# Nanobody swaps against an invasion associated locus B family protein

The target is an invasion associated locus B family protein from Acinetobacter.

Target sequence: MSKGPISILHVNHQYIVNIGEKHLKDNPAFIHIDNKEILQEREGLFRNGSELIKQFKGGNYAFTRFQNNKKQLIENKISLDGFTDAFNDMEAQFSKLGADRNYSF

Starting nanobody, numbered sequentially: QVQLVESGGGLVQPGGSLRLSCAASGFTLSNYGMSWVRQAPGEGFEWVSSILSSGTTYDGDSAKGRFTTSRDDAKNTLYLQMSNLQPEDTGVYYCATAVGFTGFQLFASWGQGTQVTVSS

A model of the two together, with the target as the first chain:
């Protein structure tokens, strides 16, 4: 598993996206998809990740950069090939678990 | 309704041990791959370990040799046995159903977490 993965969590009715891990306190993480605008958030925490997810579905590569808590610069080039299929599988799991029970949020 | 409830966290000194539990309700835990993940304040999520429906386990780099993931199907409960804990292990620990591929971790469901604090 590569260092500094992208994590997506389905929380209630929205998605949280985290870029990287073990960040240097208060430092930003940066991401851009292909040649699009660089986005950033403190310690990589995008509390509303909907725009990033749209870009993941439409893009080829995500480029990430952050400084970890050991002051190392971590950079990744992550293929988005297969992202839409994996995202749909996550949504199917979420729906199946909810649909099998009286699911309440 | 589907729920995952983590418990067993607490304050422990370096070198100590804790066993975390994840009680599942509303679904049969062993039908899914499950993962433990953690997050310290201001950090991203870090994958700790996974257990497949078959019972096969996989450990992240930080967990190798120190943490053991197991499952009790009769109690519909997932466990994380942690030993030789260090301050760097401090964080909120979540159990989750997850889908992953290279560079991504996608979590479909998770609990509210249990706090682990390692401090002298």
């Amino acid at each position: 598993m590569s260092k500094g993965p992208i994590s997506i969590l389905h929380v209630n009715h929205q998605y949280i996206v985290n870029i990287g891990e073990k960040h240097l306190k208060d430092n930003p993480a940066f991401i851009h998809i292909d040649n699009k605008e660089i986005l950033q958030e403190r310690e990589g925490l995008f509390r509303n990740g909907s725009e990033l997810i749209k870009q993941f579905k439409g893009g080829n590569y995500a480029f990430t950069r952050f400084q970890n808590n050991k002051k190392q610069l971590i950079e990744n080039k992550i293929s988005l090939d297969g992202f839409t299929d994996a995202f749909n599988d996550m949504e199917a799991q979420f729906s199946k678990l909810g649909a099998d029970r009286n699911y309440s949020f | 309704q589907v729920q995952l409830v983590e418990s067993g966290g607490g304050l422990v000194q370096p070198g100590g041990s804790l066993r975390l539990s994840c009680a599942a309700s509303g679904f049969t835990l062993s039908n899914y791959g499950m993962s433990w993940v953690r997050q310290a304040p201001g950090e991203g999520f870090e994958w700790v370990s996974s257990i497949l429906s078959s019972g096969t386990t996989y450990d992240g780099d930080s967990a190798k040799g120190r943490f053991t993931t197991s499952r009790d199907d009769a109690k519909n409960t997932l466990y994380l046995q942690m030993s030789n804990l260090q301050p760097e292990d401090t964080g909120v620990y979540y159990c989750a159903t997850a889908v992953g591929f290279t560079g991504f971790q996608l979590f479909a469901s998770w609990g509210q977490g249990t706090q682990v604090t390692v401090s002298s």

All structures and outcomes here are model predictions, untested by experiment.

## F27W, F104V and F107I

Do these swaps render the binder less effective? Yes, it is predicted to bind less well than the reference, the best design so far and initially the starting sequence. CDR1 gains a larger ring and CDR3 loses two, but neither design docks reliably, so contacts offer no explanation.

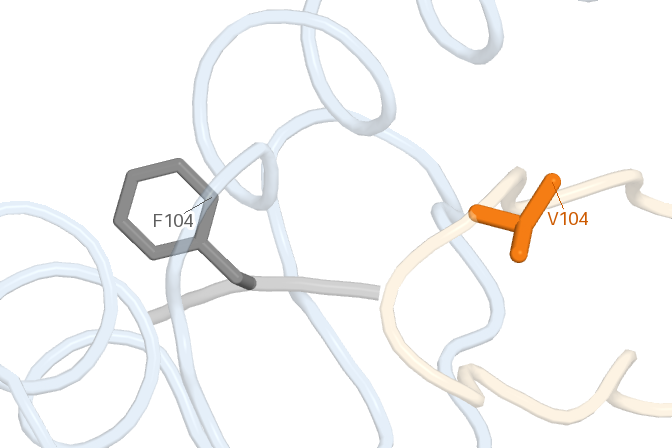
F104V, with the old binder overlaid on the new pose, the old side chain gray and the new orange; target residues, blue elsewhere, are too distant to draw. Dashes in these pictures mark polar contacts in a single prediction; the discussion ignores those that don't recur across predictions.

## L52S, A98G and Q105L

Does this mutant leave binding intact? No, predicted binding is impaired. The swaps trim side chains in CDR2 and CDR3 and make binder position 105 hydrophobic, with no dependable pose to interpret.

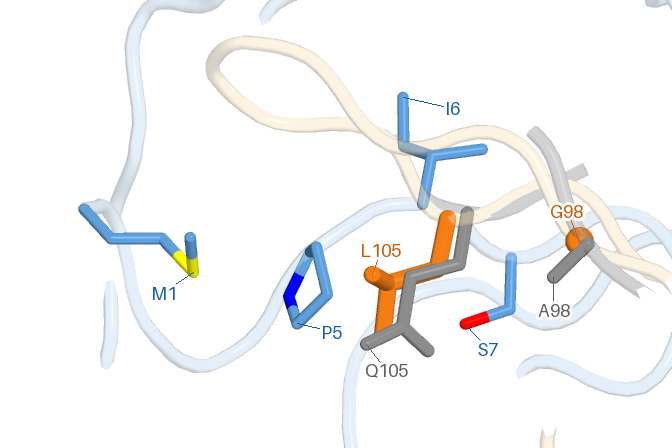
Q105L and A98G with target Met1, Pro5, Ile6 and Ser7.

## G26Y, V99L and F101Y

Is this mutant a weaker or stronger partner? Apparently neither, as modelled. Added bulk in CDR1 and CDR3 leaves the placement uncertain, and the reference stays.

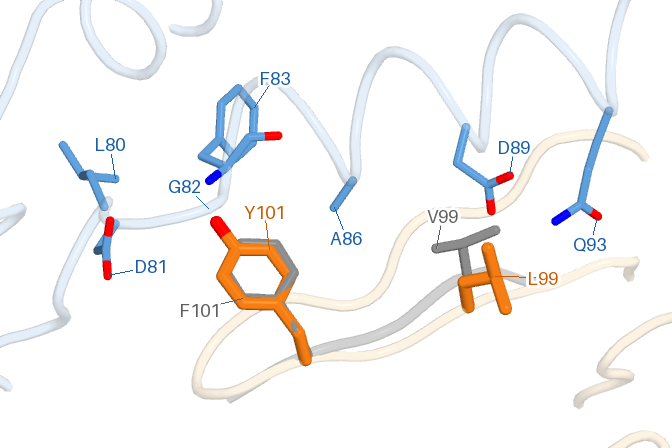
F101Y and V99L with target Leu80, Phe83, Ala86 and Gln93.

## G26A, F27I and F104L

Would these swaps be a gain or a loss for binding? A predicted loss. Aliphatic side chains replace a glycine and a ring in CDR1 and a ring in CDR3. Without a settled pose, the cause is unclear.

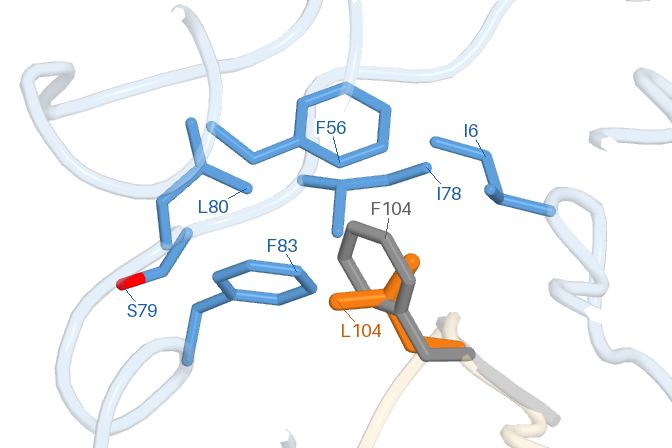
F104L with target Ile6, Phe56, Leu80 and Phe83.

## G103S, F104V and L106V

Up, down or flat: where does predicted binding go? Down. These CDR3 swaps remove a flexible glycine and shrink two hydrophobic side chains, again leaving no trustworthy contacts.

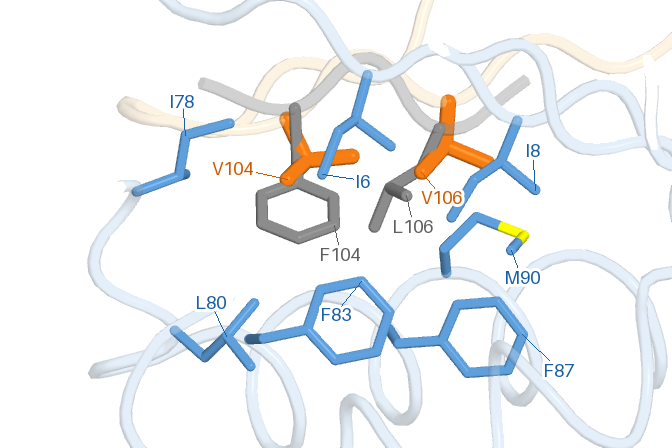
F104V and L106V with target Ile6, Ile8, Phe83 and Met90.

## Y58S, Q105M and L106A

Is a colleague right that this mutant binds more poorly than the reference? No, it is predicted to bind far more strongly, and it becomes the reference.

A well-defined pose emerges. In CDR2, Ser58 hydrogen-bonds to the backbone of target Met1. In CDR3, Met105 lies against target Met1 and Lys3 and pairs its backbone with target Ile6 and Ile8, while Ala106 nestles against helical target residues Met90 and Phe94. CDR3 thus runs along a target strand as if extending a sheet. Smaller side chains may allow this close approach, though no single swap can take the credit.

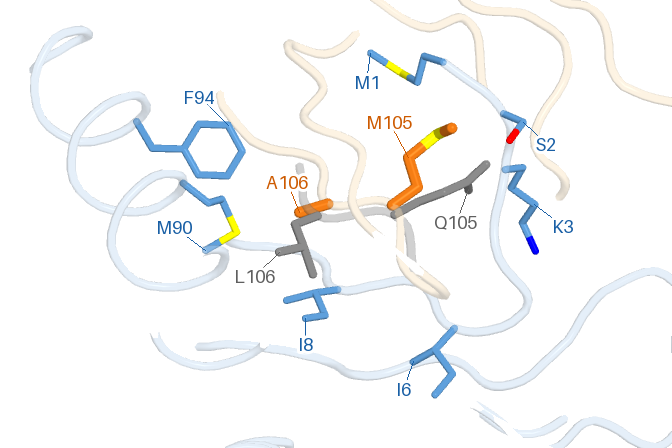
Q105M and L106A with target Met1, Lys3, Ile6, Ile8, Met90 and Phe94.

## S58A, A106K and S109G

Do these swaps make the binder less effective? Yes, far less in the prediction, and the pose becomes unreliable. Binder Ala58 lacks the hydroxyl that bonded to target Met1, and binder Lys106 brings a long, charged side chain where alanine met hydrophobic target Met90 and Phe94. Either could be costly. Binder Ser109 only grazed target Leu97.

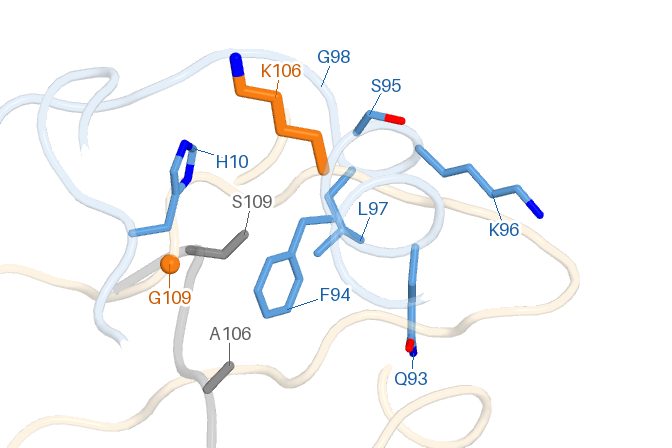
A106K and S109G, overlaid on the earlier pose, with target His10, Phe94 and Leu97.

## T102Y, G103Y and F104W

Does binding survive these swaps? No, it is predicted to fall sharply, with no clear docking. In the reference CDR3, Thr102 brushes target Ile78 and Ser79, Gly103 pairs with the backbone of target Ile6, and Phe104 fills a pocket of target Ile6, Ile8, Phe56, Leu80 and Phe83. Three consecutive large rings probably crowd this stretch.

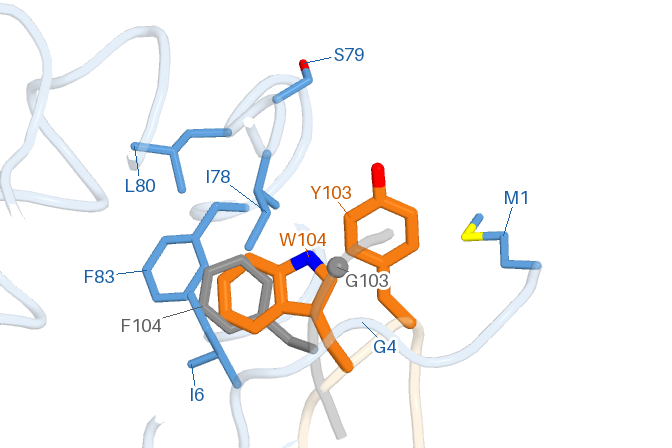
F104W and G103Y with target Ile6, Ile78, Leu80 and Phe83.

## Y32F, S58Y and F107W

Is this mutant a weaker or stronger partner? Much weaker, the prediction suggests, and its placement is uncertain. In the reference, binder Tyr32 rests on target Gln93 and Leu97, and binder Phe107 pairs with the backbone of target Ile8 and His10. Tryptophan might disturb that pairing, and restoring binder Tyr58 gives up serine's bond to target Met1.

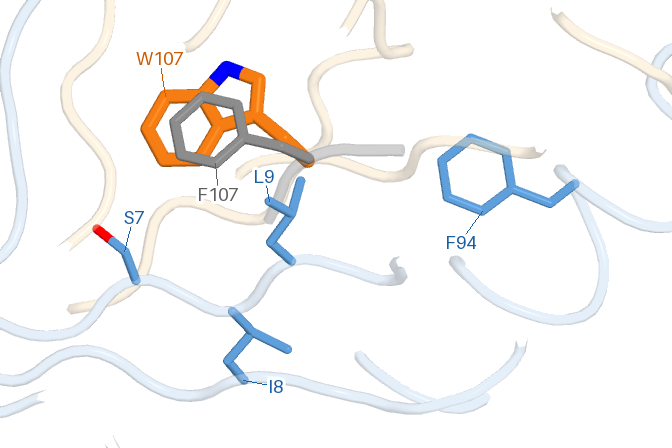
F107W with target Ser7, Ile8, Leu9 and Phe94.

## Y32F, A106V and A108S

Would these swaps be a gain or a loss? A predicted gain, and this mutant becomes the reference.

Binder Phe32 keeps tyrosine's contacts with target Gln93 and Leu97, so the hydroxyl seems dispensable. Binder Val106 reaches target Ile8 as well as Met90 and Phe94. Binder Ser108 hydrogen-bonds to target His10, which alanine merely touched, and still meets target Phe94. Elsewhere, binder Phe101 trades target Met90 for Phe87, and binder Gly44 loses a bond to target Glu43. The new polar contact may help, but it is not isolated.

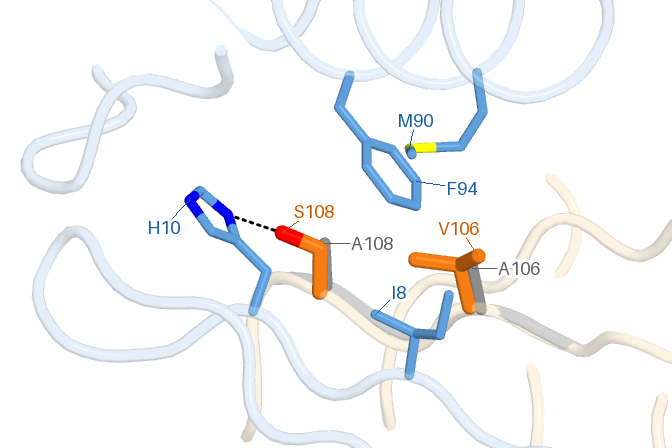
A106V and A108S with target Ile8, His10, Met90 and Phe94.

## T97N, A98L and F101P

Up, down or flat: how does predicted binding respond? Far down, with no reliable pose. In the reference CDR3, Thr97 contacts target Leu97, Ala98 skims target Phe94, and Phe101 covers target Phe83, Ala86 and Phe87. Proline removes that ring and constrains the loop, a plausible cause, while asparagine is a more polar neighbor for leucine.

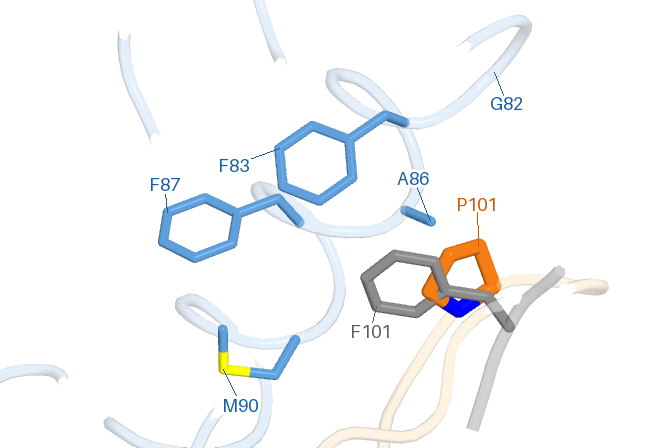
F101P with target Phe83, Ala86, Phe87 and Met90.

## F101W, F104I and F107I

Is a colleague right to expect poorer binding here? Yes, the prediction is far poorer, and docking becomes uncertain. Binder Trp101 may be too broad for phenylalanine's place on the target helix, and binder Ile104 may underfill the pocket around target Phe56. Binder Ile107 removes the ring that lay against target Ser7.

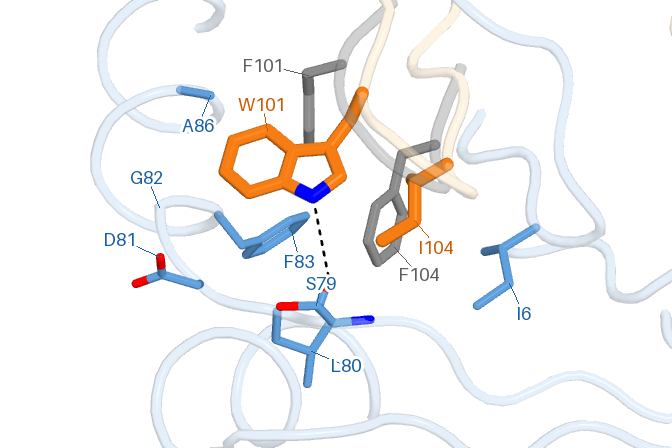
F104I and F101W with target Ile6, Leu80, Phe83 and Ala86.

## F32N, F101Y and S108I

Do these swaps render the binder less effective? Yes, predicted binding drops steeply, and the pose shifts.

Binder Asn32 loses the ring's contacts with target Gln93 and Leu97. Binder Tyr101 touches target Ala86 and bonds to its backbone, but leaves target Phe83 and Phe87. Binder Ile108 exchanges the bond to target His10 for packing that also reaches target Met90. In the framework, Glu46 and Trp47 lose contacts and Glu43 nears the target's like-charged Glu43. The new contacts apparently cannot compensate.

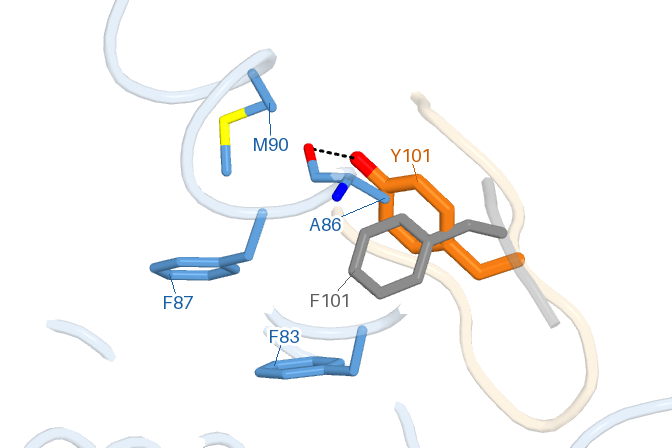
F101Y with target Phe83, Ala86, Phe87 and Met90.

## A98F, G103L and F104V

Do these swaps leave binding intact? No, the model predicts severe impairment and cannot place the binder firmly. Binder Phe98 adds bulk near target Phe94, binder Leu103 adds a side chain where glycine paired with target Ile6, and binder Val104 probably leaves much of phenylalanine's pocket empty.

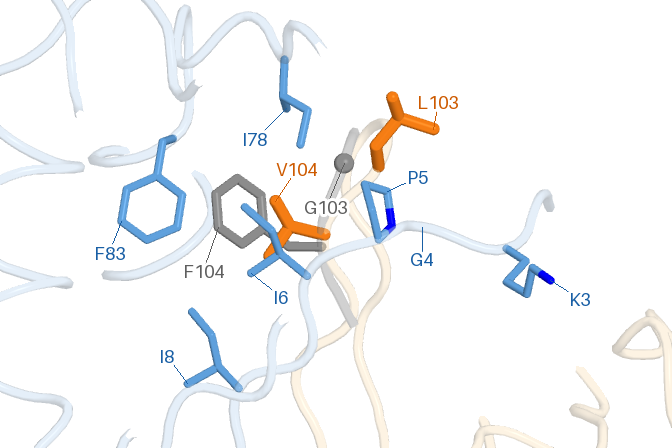
F104V and G103L with target Pro5, Ile6, Ile8 and Phe83.

## A98L, M105F and V106L

Is this mutant a weaker or stronger partner? Far weaker, as modelled, with no settled pose. All three CDR3 side chains grow. A rigid ring may fit less well than binder Met105 beside target Lys3, and binder Leu106 may crowd valine's space between target Ile8, Met90 and Phe94.

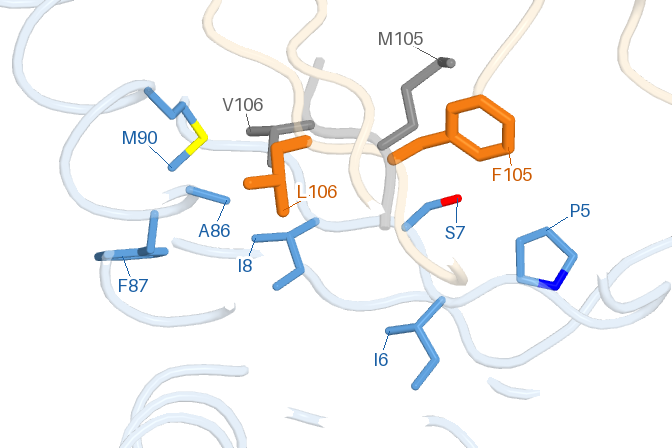
M105F and V106L with target Ile6, Ile8, Phe87 and Met90.

## F101W, F104Y and F107Y

Would these swaps be a gain or a loss? A large predicted loss, and the pose is no longer dependable. Aromatic character alone seems insufficient in CDR3. Binder Tyr104 would bring a hydroxyl into the hydrophobic pocket, although the changes beside target Phe83 and Ser7 could also contribute.

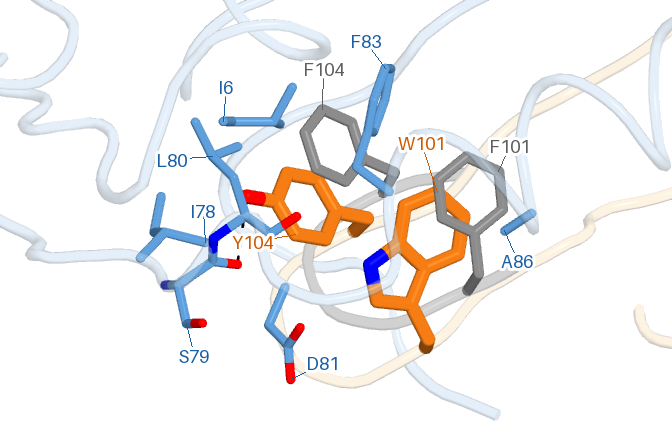
F104Y and F101W with target Ile6, Leu80, Phe83 and Ala86.

## F32Y, V106L and S108A

Up, down or flat: what happens to predicted binding? Far down, although the binder still docks. Binder Tyr32 keeps the ring's contacts, but binder Ala108 loses the bond to target His10. Binder Leu106 reaches target Phe87 instead of Phe94, while binder Phe101 loses target Phe87 and binder Val99 loses target Phe94.

This mutant differs from the earlier Y58S, Q105M, L106A reference only by leucine at binder position 106. Its steep fall suggests that leucine is too large there.

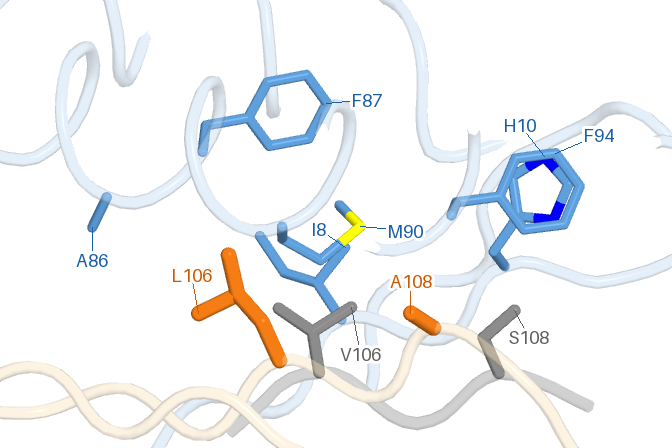
V106L and S108A with target Ile8, His10, Phe87, Met90 and Phe94.

## F32Y, A98L and T102P

Is a colleague right that this mutant binds more poorly? No, predicted binding is comparable, and the reference stays. Binder Tyr32 retains target Leu97 but not Gln93, binder Leu98 only brushes target Met1 and Phe94, and binder Pro102 gives up threonine's faint contact with target Ile78. This tolerance suggests that A98L's companion swaps drove the earlier losses.

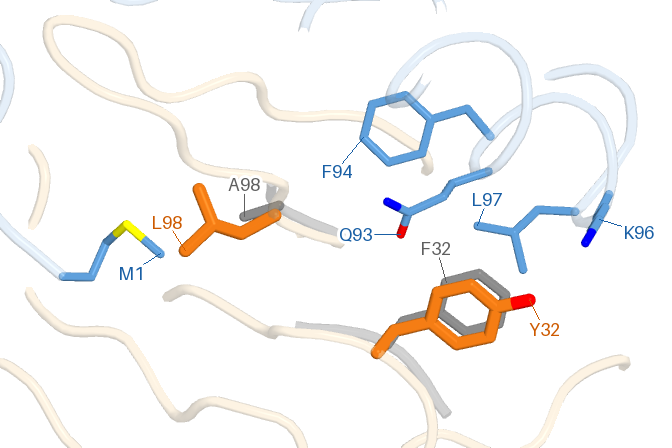
F32Y and A98L with target Met1, Gln93, Phe94 and Leu97.

## S54D, T102P and V106A

Do these swaps make the binder less effective? No, it is predicted to be more effective, and it becomes the reference.

Binder Ala106 keeps valine's contacts with target Ile8, Met90 and Phe94. Binder Val99 gains target Gln93, binder Ser108 adds packing against target His10, and binder Phe101 returns from target Phe87 to Met90. Neither Asp54 in CDR2 nor Pro102 in CDR3 steadily touches the target. Proline might stiffen the loop, but the contacts do not clearly explain the gain.

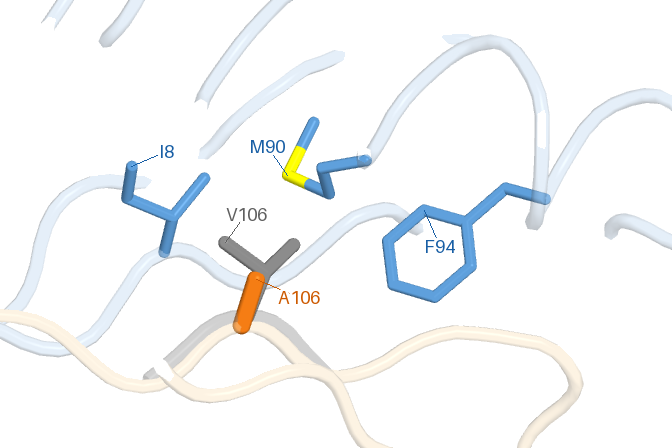
V106A with target Ile8, Met90 and Phe94.

## What the predictions favor

This last mutant is the best overall, with a well-defined interface and predicted binding far above the start. It carries Y32F, S54D, Y58S, T102P, Q105M, L106A and A108S.

Its sequence: QVQLVESGGGLVQPGGSLRLSCAASGFTLSNFGMSWVRQAPGEGFEWVSSILSDGTTSDGDSAKGRFTTSRDDAKNTLYLQMSNLQPEDTGVYYCATAVGFPGFMAFSSWGQGTQVTVSS

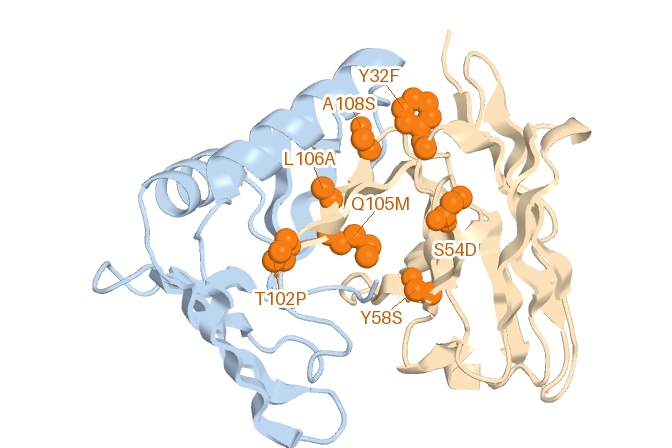
The whole final complex, with the target pale blue, the binder pale orange and side chains differing from the start as orange spheres.

The predictions favor a CDR3 that extends the target's sheet, with binder Gly103, Met105 and Phe107 pairing through their backbones with target Ile6, Ile8 and His10. Binder Phe104 fills the hydrophobic pocket, and binder Phe101 covers the helix at target Phe83, Ala86 and Met90. Every mutant replacing either ring in a docked design fares far worse, though always alongside other swaps.

Binder position 106 suits a small hydrophobic residue, alanine or valine. Serines at binder positions 58 and 108 supply hydrogen bonds to target Met1 and His10, and a ring at binder position 32 covers target Leu97. The unvaried framework also takes part: Phe45 and Trp110 meet target Leu9 and Phe105, and Glu46 forms a salt bridge with target Lys22.

The models disfavor leucine and probably charge at binder position 106, bulk at binder position 103, and changes to the size or polarity of the CDR3 phenylalanines.